# Side-chain changes in a minibinder against a MerR family regulator

How does a small protein cover nonpolar helices while accommodating nearby charges and the exposed backbone of a loop? A site on a MerR family transcriptional regulator from Cyanobacteriota posed this problem for an 81-residue minibinder. All structures and outcomes here were computed, and none was confirmed by experiment.

Target sequence: MSFSLSKTVVSPTGDQLYTFEYAASIAETSITVIEVYVKLGIIEPIGDLLHSCEIARIAQIQRLRQDLGLNLVGAAMVLDMAQEIAQLRAQLKAHQSRPEDGAHPRRTDAL

Starting binder, the first lead: PELLSPEVADEGFDILLGILDGRVPNTKKAVIKFVKKNGLKLSPEDRFFYFFFDDDDDASEEEKIAISIFDSRFFFSFFLN

In silico complex, binder last:
């Protein structure tokens, strides 16, 4: 593990976990904002630490709030919808890029 | 309201992904351009998203309208088709 200006800790499973101070620096926000997000259940900490995916979630919510003027409920909702749409688009693209027997979604192996 | 065509929906979603990744330098202007380019008009359902705006935001009414259309059309596209 490494220690820098912002402390990190390796979990028992080997995941890199970060302090709220480091997360606030990366997401360009305050520890108070992060504590509010945790209290409201929008961010799920591990003890007093955060996984990198939660830091990314904080930053995305902050961008939606600051850039689109959404309140917290609105930003969380739009983010959740965007993630679902991205997953569906990825599934669709994986399907379209595989077939060798045509562009149609329906095919027979007999050909 | 009328659902977005697949091409318009893909364009709009790429803009949203750019916003989420911090890649759009003037987000409100980009959303307004998208809405005007595609001839999207405010519908009663789009006004539902006004409840999600921060009261202290300094966005103009034109900006709020464009953002409401932008956000609501992804909601309807996701849940209705």
């Amino acid at each position: 593990m490494s220690f820098s200006l912002s402390k990190t800790v390796v979990s028992p499973t080997g995941d890199q976990l970060y302090t709220f101070e480091y997360a606030a620096s990366i997401a360009e926000t305050s520890i108070t904002v992060i504590e509010v997000y945790v209290k409201l259940g929008i961010i799920e900490p591990i003890g007093d630490l955060l996984h990198s995916c939660e830091i990314a979630r904080i930053a995305q919510i902050q961008r939606l709030r600051q850039d689109l003027g959404l309140n917290l409920v609105g930003a969380a909702m739009v983010l959740d919808m965007a993630q679902e749409i991205a997953q569906l688009r990825a599934q669709l693209k994986a399907h379209q890029s595989r077939p060798e027997d045509g562009a149609h979604p329906r095919r027979t192996d007999a050909l | 309201p009328e659902l977005l065509s697949p091409e318009v929906a893909d364009e709009g979603f790429d803009i949203l992904l750019g916003i989420l990744d911090g890649r759009v330098p003037n987000t409100k202007k980009a959303v307004i351009k998208f809405v005007k380019k595609n001839g999207l008009k405010l519908s009663p359902e789009d006004r539902f998203f006004y409840f999600f705006f921060d009261d202290d935001d300094d966005a103009s009414e034109e900006e709020k309208i464009a953002i409401s259309i932008f956000d609501s059309r992804f909601f309807f596209s996701f849940f209705l088709n």

## Glutamine in place of Phe52

With glutamine at position 52, the binder was predicted to underperform the current lead. Phe52 had touched target Val73, Gly74 and Met77 while its backbone hydrogen-bonded to target Asn71. Glutamine held no lasting contact and the binder shifted, suggesting that a nonpolar side chain anchored this segment.

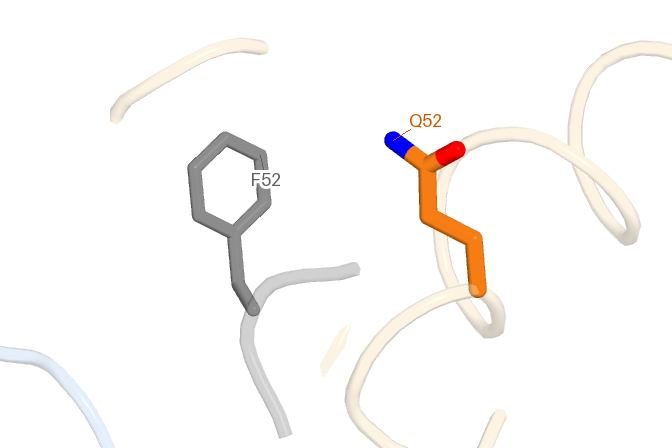
Glutamine (orange) in place of Phe52 (gray), with the old binder overlaid on the new pose and no target residue (blue elsewhere) near enough to draw. These views use one predicted model apiece and draw its polar contacts as dashes; only those that persist from model to model count as bonds in the text.

## Proline in place of Thr27

Proline marked this mutant as probably a far better binder, and it became the current lead. It gave up threonine's hydrogen bond to target Asp67 and contact with target Leu68, but still touched Asp67, and binder Lys28 now met both. Proline's rigidity may have positioned that neighbor.

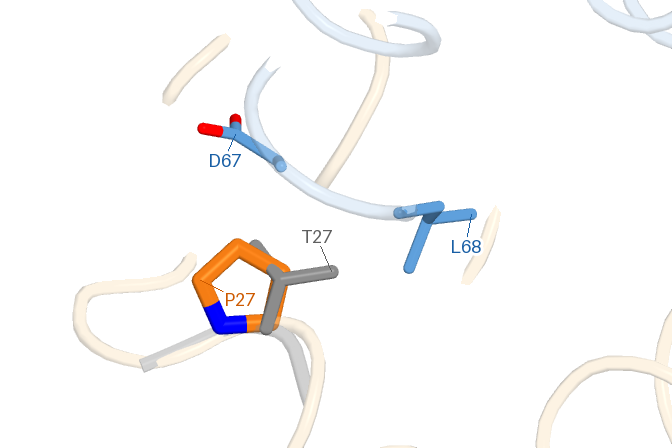
Proline in place of Thr27, beside target Asp67 and Leu68.

## Aspartate in place of Phe13

As for aspartate at position 13, modelled binding ended up far worse. Phenylalanine had covered target Ala82, Ile85, Ala86 and Arg89, whereas aspartate reached only Ile85. A short, charged group probably suited this largely nonpolar patch poorly.

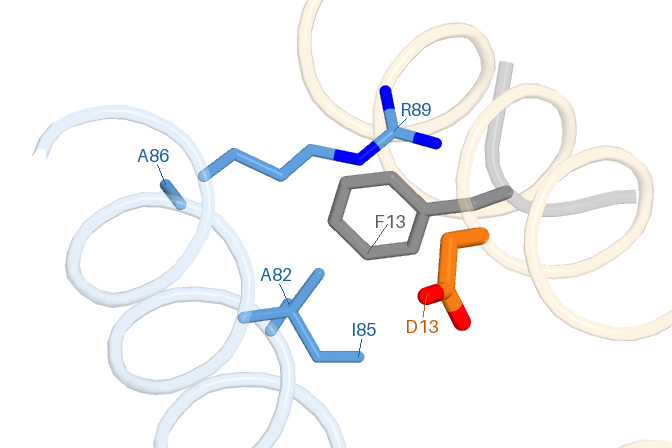
Aspartate in place of Phe13, with target Ala82, Ile85, Ala86 and Arg89.

## Lysine in place of Pro27

The lysine mutant was classed as sharply reducing predicted affinity. Proline had rested against target Asp67, but the mutant could not be placed reliably, so lost rigidity remained only a possible explanation.

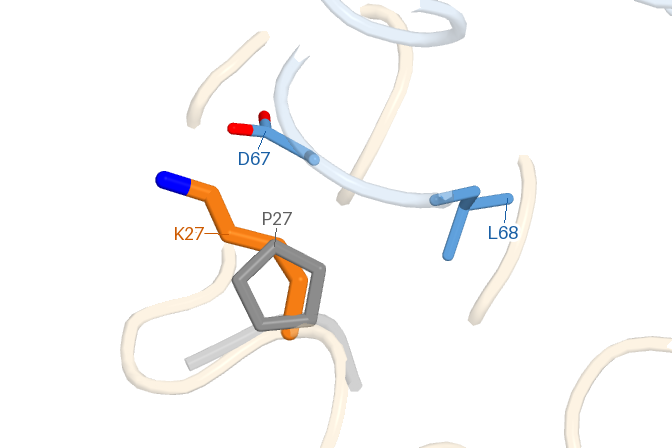
Lysine in place of Pro27, with target Asp67 and Leu68.

## Leucine, valine, arginine and glutamine in place of Asp14, Phe52, Phe53 and Phe79

As long as it carried these four changes, the binder was expected to trail the current lead. Leu14 lost the salt bridge to target Arg89, Gln79 lost contact with target Met81, and Val52 only grazed the target loop. Arg53 gained loop contacts, including a backbone hydrogen bond to target Gly69. No single change could be blamed.

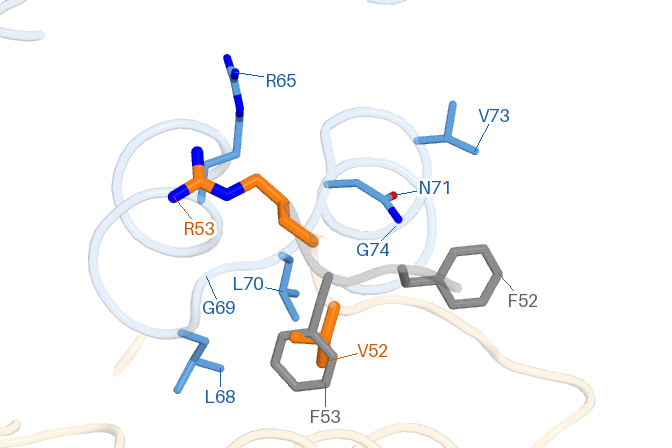
Valine and arginine in place of Phe52 and Phe53, with target residues including Gly69, Leu70 and Asn71.

## Serine in place of Phe13

Serine here gave what was probably a worse binder in the model. Of phenylalanine's target partners it kept only Arg89, although binder Leu17 and Phe74 picked up target Ala82 and Ile85. Like aspartate, serine presumably lacked the necessary nonpolar bulk.

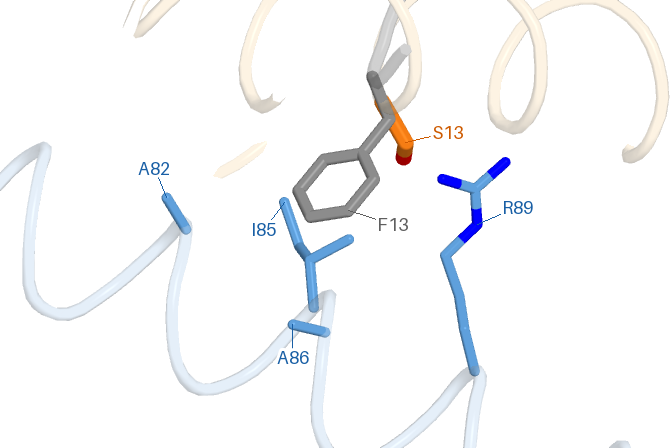
Serine in place of Phe13, with target Ala82, Ile85, Ala86 and Arg89.

## Glutamine, alanine, lysine and tyrosine in place of Ile19, Lys28, Val31 and Phe75

With this combination, predicted binding ended up far worse. Binder Ile19, Lys28 and Val31 had lain against or near target Leu68, and Phe75 against target Met77 and Met81. No dependable arrangement emerged for the mutant, leaving the individual effects unresolved.

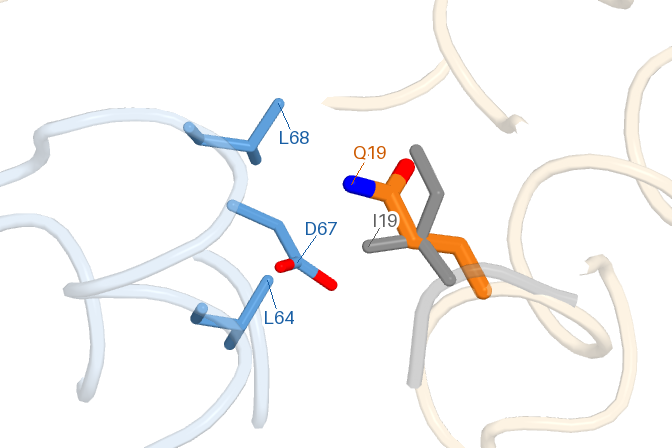
Glutamine in place of Ile19, with target Leu64, Asp67 and Leu68.

## Tryptophan in place of Asp14 and Asp21, leucine of Lys28, and serine of Phe52

This mutant was classed as strongly affinity-reducing in the prediction. The changes removed the carboxylate paired with target Arg89, the lysine beside target Asp67 and the ring against target Gly74 and Met77. The resulting complex was too uncertain to show which mattered.

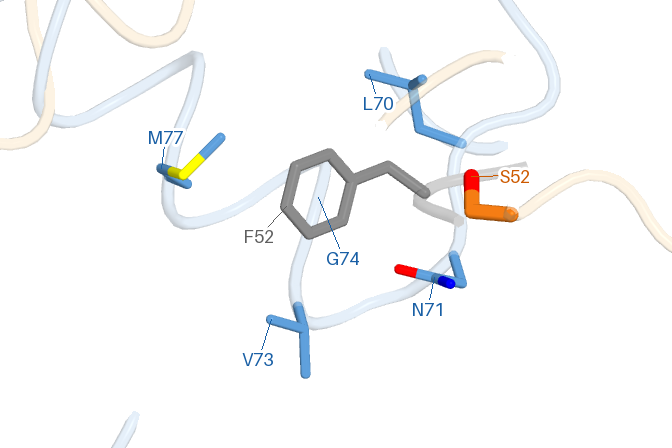
Serine in place of Phe52, overlaid on the earlier pose, with target residues including Asn71, Gly74 and Met77.

## Tryptophan in place of Leu16

With tryptophan included, the binder was predicted to fall far behind the current lead. Leucine had touched target Ala82; tryptophan also reached target Leu64 and Val78. However, binder Asp54 lost its backbone hydrogen bond to target Gly69, and binder Asp57 lost contact there. The bulky ring may have disturbed the wider fit.

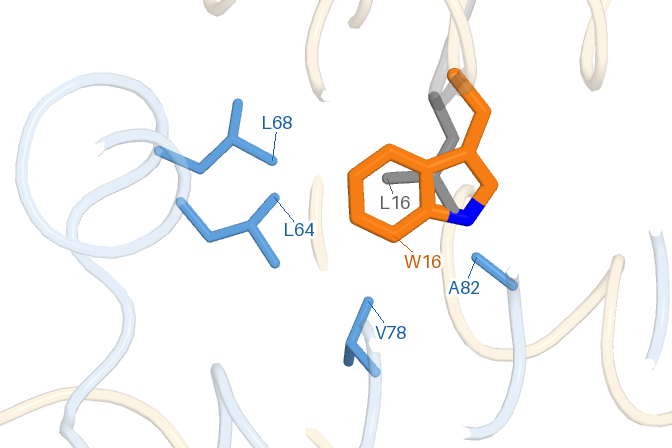
Tryptophan in place of Leu16, with target Leu64, Leu68, Val78 and Ala82.

## Serine in place of Phe49

The prediction labelled this mutant a probably weaker binder. Phe49 had leaned on target Met77, while serine found no stable partner, plausibly being too short and polar to cover a methionine.

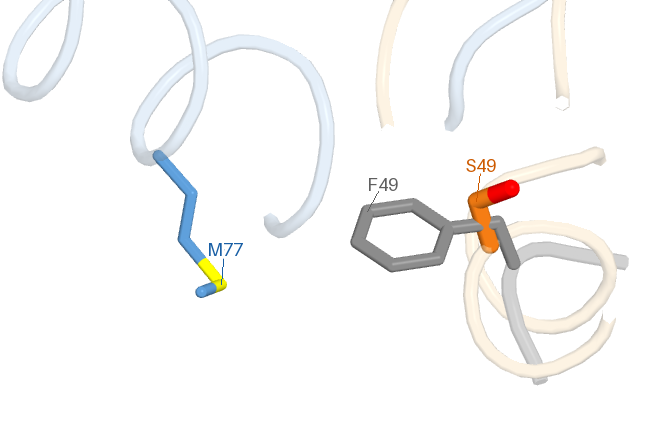
Serine in place of Phe49, with target Met77.

## Histidine in place of Lys28

As for histidine at position 28, computed binding was far worse. Lysine had lain along target Asp67 and Leu68. Histidine hydrogen-bonded to the Asp67 backbone but lost that packing, suggesting that the bond could not replace a long, flexible chain.

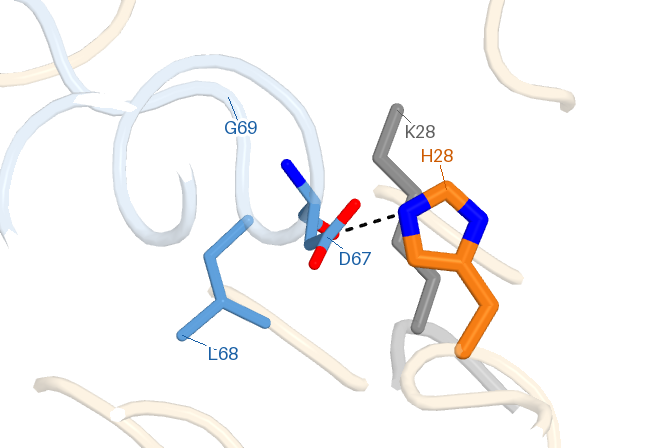
Histidine in place of Lys28, with target Asp67, Leu68 and Gly69.

## Isoleucine in place of Leu20

This mutant was predicted to be roughly affinity-neutral and was not retained. Like leucine, isoleucine touched target Gln60, Leu64 and Leu79 and hydrogen-bonded through its backbone to target Arg63. The site apparently accepted either isomer.

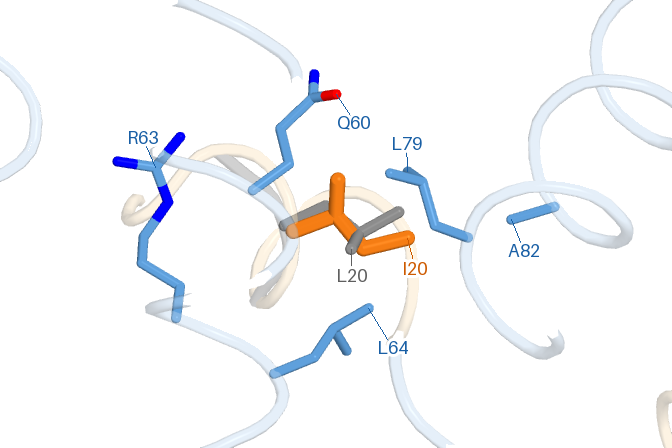
Isoleucine in place of Leu20, with target residues including Gln60, Arg63, Leu64 and Leu79.

## Arginine in place of Lys28

With arginine included, the binder was expected to outbind the current lead, and it took over that role. Arginine lost lysine's contact with target Leu68 but stayed against target Asp67 and hydrogen-bonded to the target backbone at Gln66 and Asp67. Unlike histidine, it seemingly combined reach and a dependable positive charge with well-placed hydrogen-bond donors.

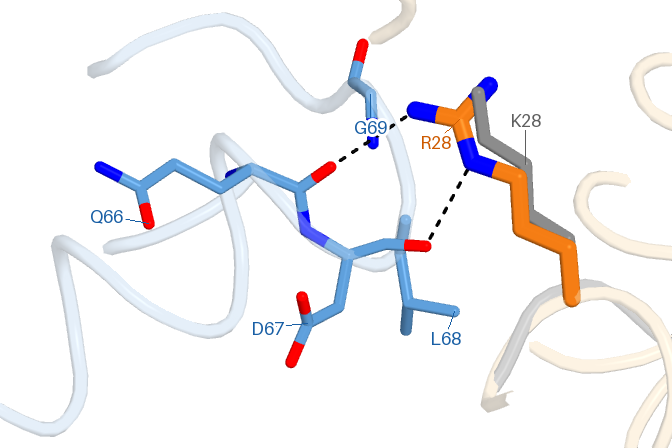
Arginine in place of Lys28, with target Gln66, Asp67, Leu68 and Gly69.

## Leucine in place of Phe52

Leucine was modelled as a probably neutral change, and Phe52 stayed. It lost target Val73 and Met77 but preserved contact with target Gly74 and the backbone's hydrogen bonding to target Asn71. An aromatic ring therefore appeared dispensable.

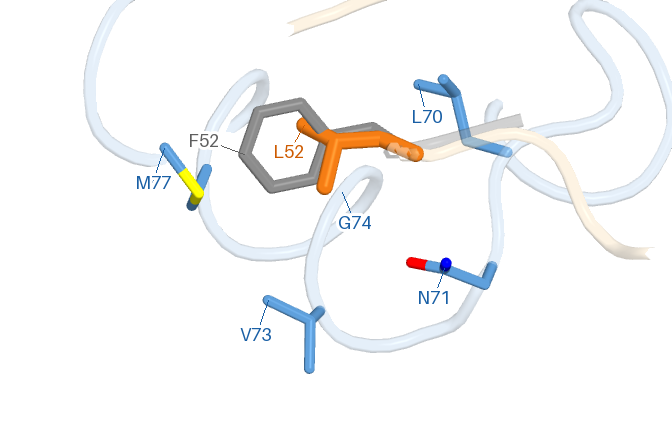
Leucine in place of Phe52, with target residues including Asn71, Val73, Gly74 and Met77.

## Asparagine in place of Phe52

With asparagine, predicted binding ended up worse. The binder shifted, and position 52 lost its hold on target Asn71, Val73, Gly74 and Met77, as with glutamine. Since asparagine resembles leucine in shape, polarity was the likely cause.

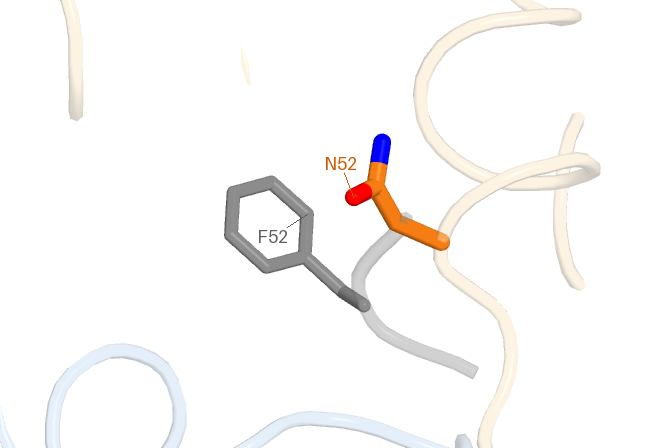
Asparagine in place of Phe52, with the old binder overlaid on the new pose and no target residue near enough to draw.

## Isoleucine, serine, valine and tyrosine in place of Leu20, Asp57, Phe74 and Phe78

This mutant was classed as enhancing predicted affinity and became the current lead. Ile20 kept leucine's contacts. Ser57 hydrogen-bonded to the backbone of target Gly69, which aspartate had merely touched. Val74 brushed target Ile85, whereas Phe74 had lacked a consistent partner. Tyr78 kept target Ile85 and exchanged target Glu84 for Arg89. Isoleucine alone had been neutral in an earlier lead, but no individual change could be credited.

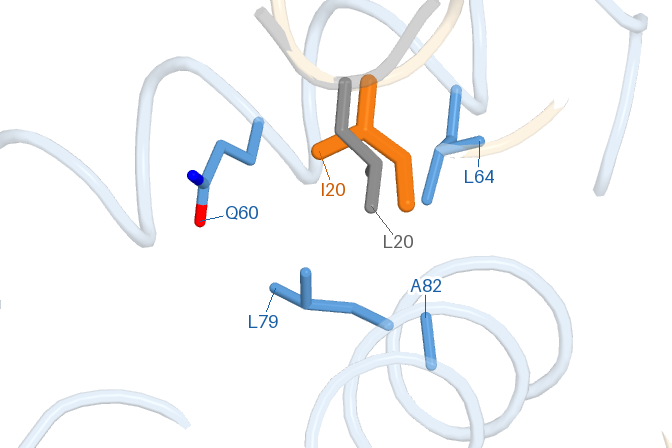
Isoleucine in place of Leu20, with target Gln60, Leu64, Leu79 and Ala82.

## What the target wants from a binder

The best design carried Ile20, Pro27, Arg28, Ser57, Val74 and Tyr78. Its interface was confidently modelled, and it was predicted to bind far better than the start.

Final sequence: PELLSPEVADEGFDILLGIIDGRVPNPRKAVIKFVKKNGLKLSPEDRFFYFFFDDDSDASEEEKIAISIFDSRVFFSYFLN

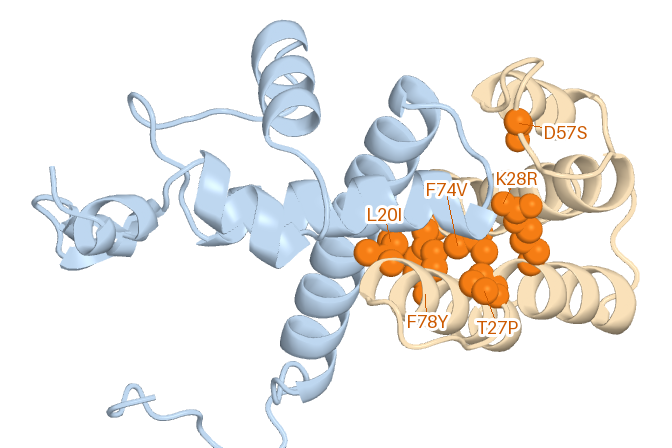
The final complex, with the target pale blue, the binder pale orange and side chains differing from the start as orange spheres.

The predictions favored nonpolar side chains against the target helices: phenylalanine at binder positions 13 and 49, leucine at 16, and leucine or isoleucine at 20. Phenylalanine or leucine at binder position 52 supported hydrogen bonding to target Asn71. Beside target Asp67, they favored rigid Pro27 followed by long, cationic Arg28. Binder Asp10 and Asp14 paired with target Arg89, and binder Phe75, Tyr78 and Phe79 covered the surface around target Ile85, although none of these was tested alone.

The predictions disfavored polar replacements at binder positions 13, 49 and 52, lysine at 27, histidine at 28, and tryptophan at 16, even though that larger ring reached more of the target.